# Editing a nanobody against a DUF4160 domain-containing protein

The target is a DUF4160 domain-containing protein from Gemmatimonadota.

Target sequence: MVKVQDEGAFRVYVYSPPREHQPPHVHVECTRGGEVLIRLSDQDSPPSLWQNHHMNAPDAREALRIVEKHQLRFLEEWRKLHG

Starting nanobody, numbered sequentially along the chain: EVQLQASGGGFVQPGGSLRLSCAASGSTDDISAIGWFRQAPGKEREFVSAISGFIPGKSYYADSVKGRFTISRDNSKNTVYLQMNSLRAEDTATYYCAPRTASGLNDEYDYWGQGTQVTVSS

All structures here are computed, and every effect on binding is judged from those models rather than measured.

## Design 1: I31Q

What happens when the binder's I31, in CDR1, becomes glutamine?

Result: Predicted affinity falls sharply against the incumbent, the best design so far, which here is the starting nanobody. I31 has no consistent contact with the target, yet the edited binder cannot be placed reliably. The contacts do not explain the loss, though isoleucine may help shape the loop.

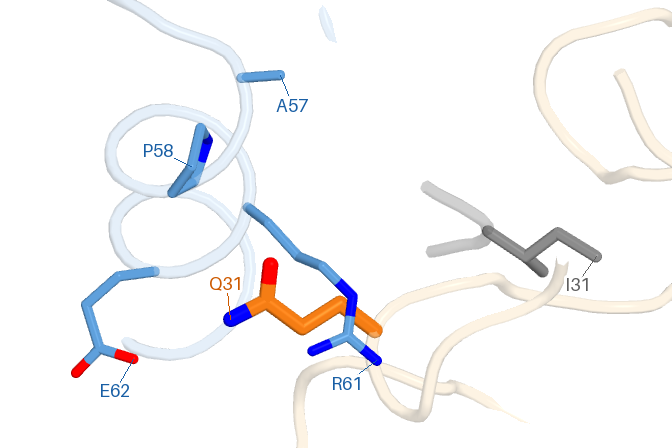
I31Q is overlaid on the incumbent's pose near target A57, P58, R61 and E62, with the old side chain gray, the new one orange and target residues blue. The close-ups each come from a single predicted structure, whose polar contacts are dashed; the text follows the consensus of the predictions, so the two can differ.

## Design 2: D107E

How does the binder respond to a longer acidic side chain in CDR3?

Result: Predicted affinity is essentially unchanged. D107 only grazes target S48, and E107 finds no lasting partner. A backbone hydrogen bond appears between binder N106 and target L49 without an evident net benefit. The edit is not kept.

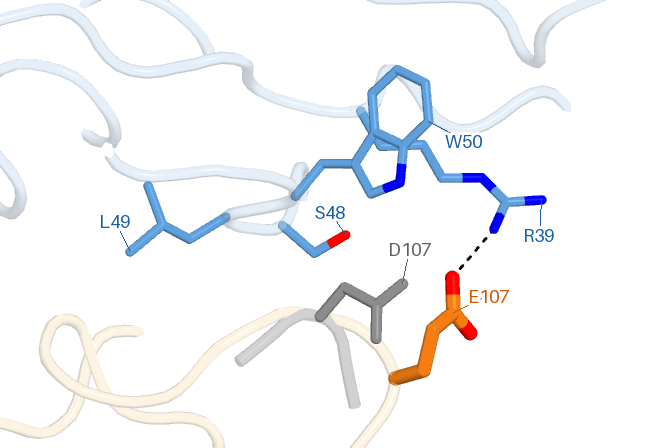
D107E is shown with target R39, S48, L49 and W50.

## Design 3: F54P

What does proline do in place of the CDR2 phenylalanine?

Result: This design is predicted to bind far worse. F54 lies against R61, L64 and R65 on a target helix, where leucine and the arginine stems offer a nonpolar surface. With proline, no dependable binding arrangement emerges. It removes the aromatic ring and restricts the backbone, and either change could be responsible.

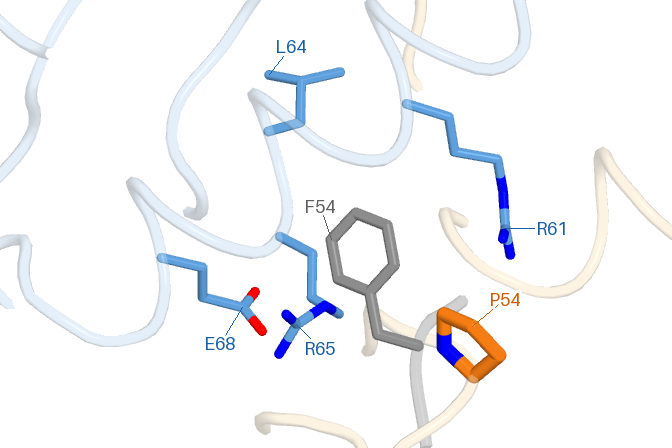
F54P is overlaid on the incumbent's pose beside target R61, L64, R65 and E68.

## Design 4: S52Q, F54Y, Y109H

How do two CDR2 edits fare together with one in CDR3?

Result: The predicted effect is strongly negative, and the binder's placement becomes uncertain. In the incumbent, S52 hydrogen-bonds to target E68, F54 covers the helix and Y109 brushes target P46. Glutamine may be too long to reproduce serine's bond, but no edit can be singled out.

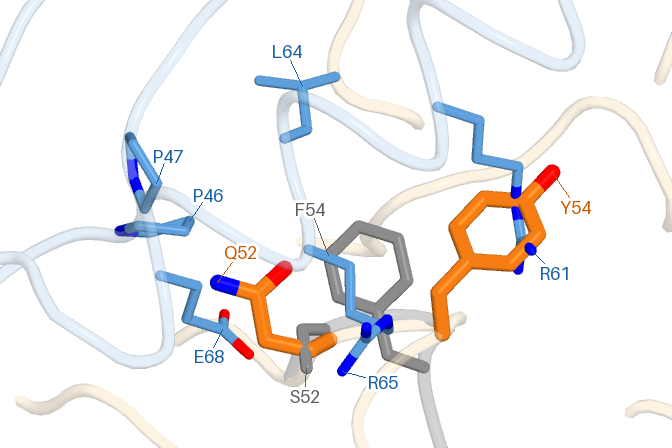
F54Y and S52Q are overlaid on the incumbent's pose with target P46, P47, R61, L64, R65 and E68.

## Design 5: K58L

What follows from exchanging a CDR2 lysine for leucine?

Result: Predicted affinity holds about level. K58 hardly reaches target E68, whereas L58 rests against it, presumably along the nonpolar part of the glutamate. Meanwhile, binder Y60 stops packing against E68, so the changes may cancel. The incumbent stays.

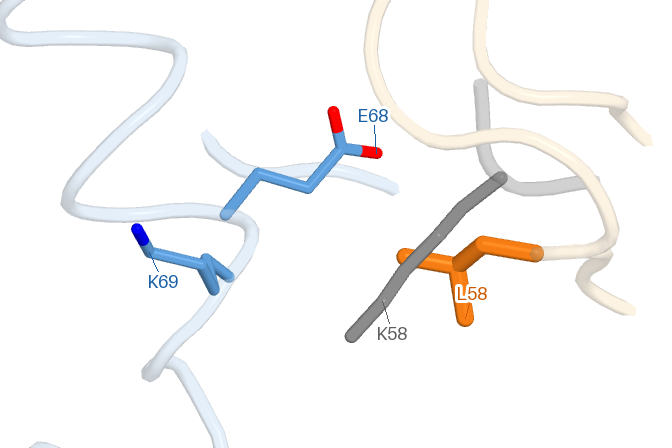
K58L is shown with target E68 and K69.

## Design 6: F54Q, L105Y, N106W

What comes of a polar residue in CDR2 and two aromatics in CDR3?

Result: This design is expected to be a much weaker binder. The incumbent sets F54 against the helix and L105 against Q51 on a target strand, with N106 skimming target L49. The variant has no trustworthy pose. Lost helix packing and crowding at the strand are both plausible causes.

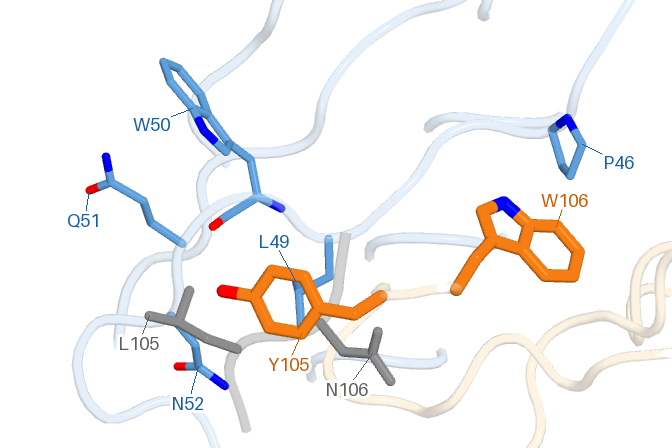
L105Y and N106W are overlaid on the incumbent's pose near target P46, L49, W50, Q51 and N52.

## Design 7: A33T, Y109W

What is the effect of enlarging one side chain in CDR1 and another in CDR3?

Result: Predicted affinity is far lower. Binder A33 and Y109 both make glancing contact with target P46, and their replacements leave the complex poorly defined. There may be little spare room around this proline, though either edit could also disturb the nanobody's own packing.

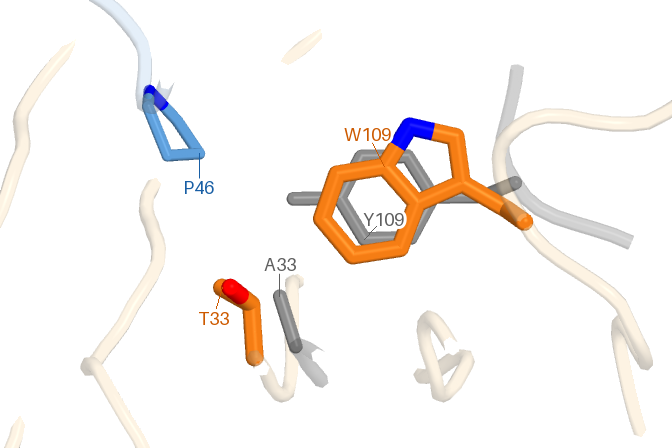
A33T and Y109W are shown with target P46.

## Design 8: S32W, N106W

How does the binder fare with tryptophan in both CDR1 and CDR3?

Result: It is predicted to bind worse. S32 lightly touches target L64, as N106 does target L49. Tryptophans could in principle cover these leucines, but the model gives no convincing pose. One or both may be too bulky.

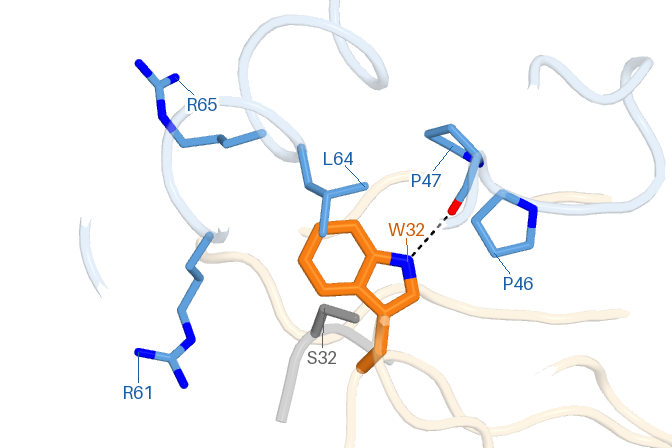
S32W is shown with target P46, P47, R61, L64 and R65.

## Design 9: F54E

What happens when CDR2 position 54 carries a negative charge?

Result: Predicted affinity falls steeply. F54 packs against target R61, L64 and R65, and glutamate might be expected to pair with the arginines. Instead, the binder has no secure placement. In this setting, charge apparently does not make up for the missing ring.

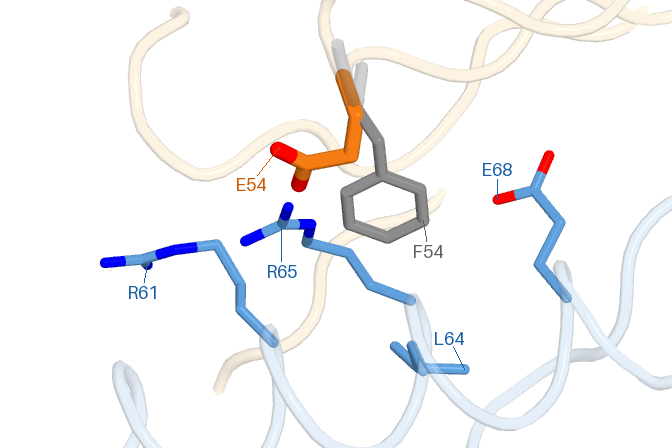
F54E is shown with target R61, L64, R65 and E68.

## Design 10: I31R, F54L, G104D

What does an edit in each of the three CDRs do?

Result: The predicted effect is large and negative, with no reliable pose. Beforehand, I31 has no regular partner, F54 lies on the helix and G104 just reaches target L49. Design 1 makes the loss of I31 a suspect, and replacing glycine may strain CDR3. Leucine at 54 cannot be judged from this combination.

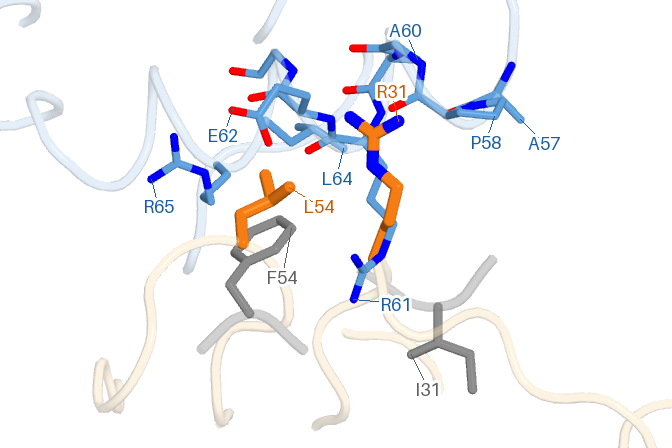
F54L and I31R are overlaid on the incumbent's pose along target residues A57 to R65.

## Design 11: F54V, D107E

How does valine in CDR2 combine with glutamate in CDR3?

Result: This design is predicted to bind about as well as the incumbent. V54 keeps the packing against target R61 and R65 but loses L64. E107 trades a faint contact with target S48 for packing and a salt bridge with R39, while the backbone of binder Y61 gains a hydrogen bond to target D44. These gains may offset the smaller side chain, but an aromatic ring at 54 seems dispensable. Neither edit is kept.

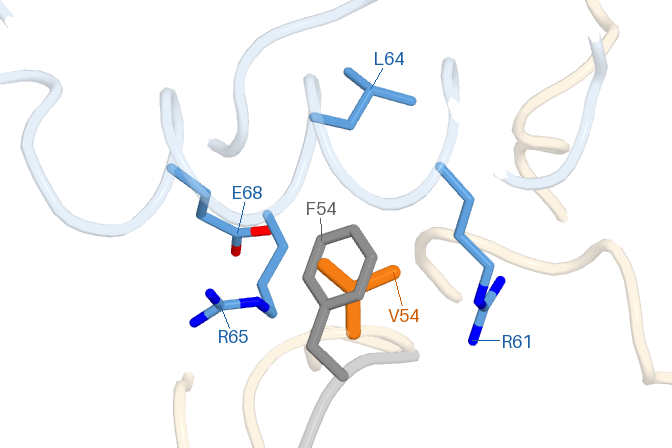
F54V is shown with target R61, L64, R65 and E68.

## Design 12: S32W, F54H, A102S

What follows from tryptophan in CDR1, histidine in CDR2 and serine in CDR3?

Result: Predicted affinity is lower, and the binding geometry is unresolved. All three original residues meet the target helix: S32 faintly at L64, F54 across R61, L64 and R65, and A102 at R61. Histidine and serine make two packing positions more polar. S32W also appears in design 8, but its own contribution is not isolated.

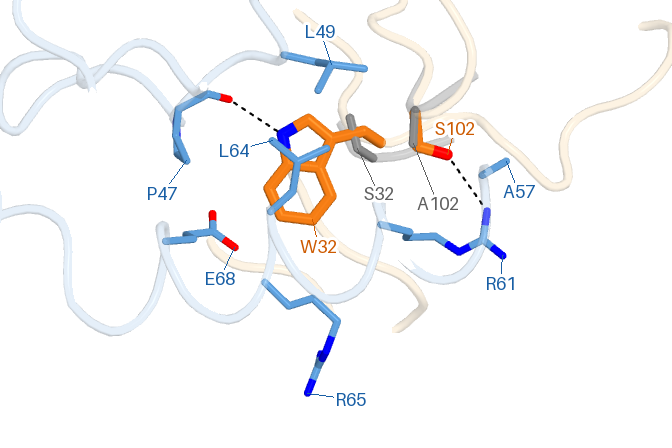
S32W and A102S are shown with target P47, L49, A57, R61, L64, R65 and E68.

## Design 13: G53E, F54E

What do two adjacent glutamates do in CDR2?

Result: The predicted effect is roughly neutral. E54 forms a salt bridge with target R61 and packs against R65, giving up L64. Binder Y61 and N106 gain backbone hydrogen bonds to target D44 and L49, respectively.

Compared with design 9, G53E offsets the predicted cost of F54E, although neither G53 nor E53 makes steady contact with the target. A change in loop shape is one possible explanation. The incumbent remains.

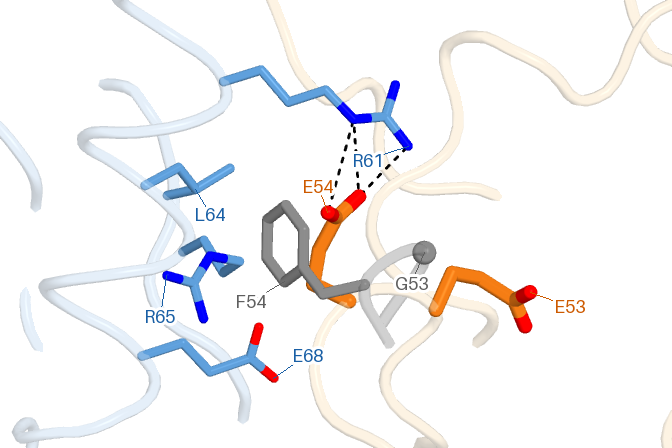
F54E and G53E are shown with target R61, L64, R65 and E68.

## Design 14: S32Y

What happens when the CDR1 serine becomes tyrosine?

Result: Predicted affinity rises. Where serine only grazes target L64, Y32 packs against S48, L49 and L64 and hydrogen-bonds to the backbone of L49. Binder A102 gains contact with target A57, while R100 loses its hydrogen bond to the target's P47 backbone.

Tyrosine seems well suited to spanning strand and helix, with a ring for the leucines and a hydroxyl for exposed backbone. The bulkier tryptophan, tried only alongside other edits, lacks that hydroxyl. This design becomes the incumbent.

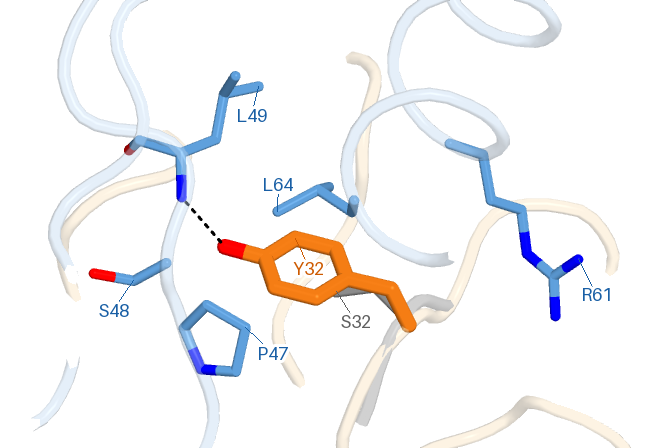
S32Y is shown with target P47, S48, L49, R61 and L64.

## Design 15: F54D

With Y32 in place, how does aspartate fare at CDR2 position 54?

Result: This design is expected to be a weaker binder. In the incumbent, F54 packs against target R61, L64, R65 and E68, whereas D54 offers only a salt bridge to R61. Binder Y32 also loses its packing against target S48 and L49 and its hydrogen bond to L49. The charge pair appears too little to repay these losses, and F54 stays.

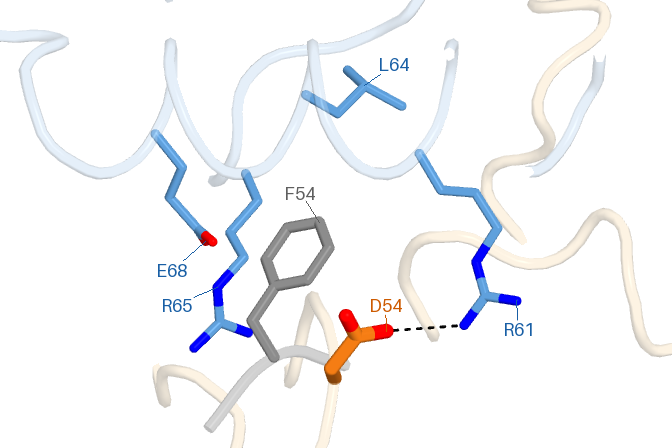
F54D is shown with target R61, L64, R65 and E68.

## Design 16: F54L, R100Y

What comes of pairing leucine in CDR2 with tyrosine in CDR3?

Result: Predicted affinity is higher. L54 keeps the packing against target R61, L64 and R65, and binder I55 takes over at E68. R100 lies against target S48, whereas Y100 settles on P46, as does the binder's framework residue F47. Y32 gains a hydrogen bond to the target's P47 backbone but stops packing against S48 and L49, and binder G53 loses a backbone hydrogen bond to target R61.

Aromatic rings often pack well against proline, which may explain the gain, though the two edits cannot be credited separately. Both enter the new incumbent.

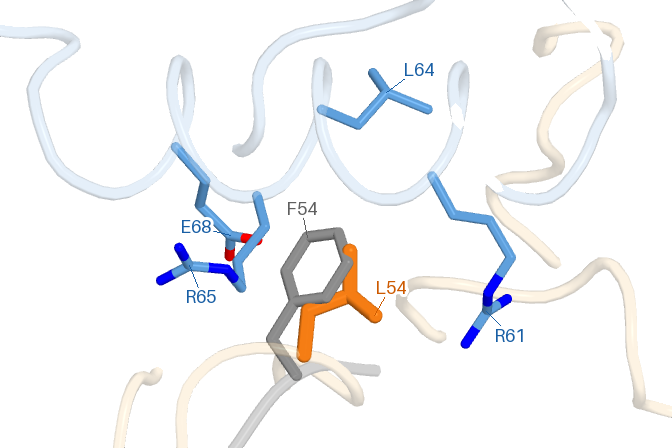
F54L is shown with target R61, L64, R65 and E68.

## Design 17: G53L, K58L, N106R

How do two leucines in CDR2 combine with an arginine in CDR3?

Result: This design is predicted to bind better. L58 packs against target E68, which lysine scarcely touches. L53, like glycine, has no steady contact, and R106 merely brushes target L49, where N106 has no lasting partner. Binder Y32, I55 and A102 gain packing against target E68, R65 and A60, respectively, while L54 leaves L64 and Y60 stops packing against E68.

The binder may be seated more favorably along the helix. K58L alone is neutral in design 5, and no single edit can take the credit here. All three are kept.

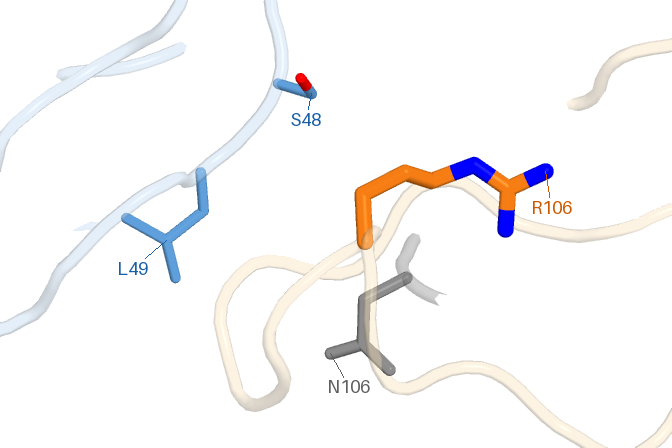
N106R is shown with target S48 and L49.

## The final design

Design 17 is the best overall, carrying S32Y, G53L, F54L, K58L, R100Y and N106R. Its interface is confidently modelled, and it is predicted to bind far better than the starting nanobody.

Final sequence: EVQLQASGGGFVQPGGSLRLSCAASGSTDDIYAIGWFRQAPGKEREFVSAISLLIPGLSYYADSVKGRFTISRDNSKNTVYLQMNSLRAEDTATYYCAPYTASGLRDEYDYWGQGTQVTVSS

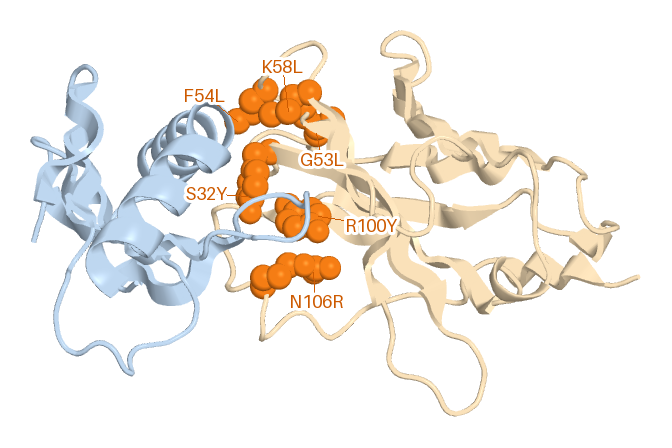
The final complex is shown with the target pale blue, the binder pale orange and the side chains that differ from the start as orange spheres.

## What this target wants from a binder

Along the target helix, the predictions favor mostly nonpolar packing, despite its many charges. Binder L54, I55, L58 and A102 together cover A60, R61, R65, E68 and K69. Polar contacts complete this face: binder S52 and Y60 hydrogen-bond to E68, and the backbones of D29 and I31 bond to R61.

At the target's D44 to P47 loop, the predictions favor aromatic company. Binder F47, Y60 and Y100 gather around P46 with the small A50, while binder Y61 and K66 hold D44 through hydrogen bonds and a salt bridge. Tyrosine at binder position 32, the only edit predicted to help on its own, links this loop to the helix. On the neighboring strand, binder L105 covers target L49 and Q51.

The predictions argue against replacing binder I31 with glutamine and against proline at 54. An acid at 54 loses ground unless accompanied by G53E, and then only breaks even. Every design that adds tryptophan at 32, 106 or 109 is also predicted to bind worse, although each carries other edits, so that warning is less certain.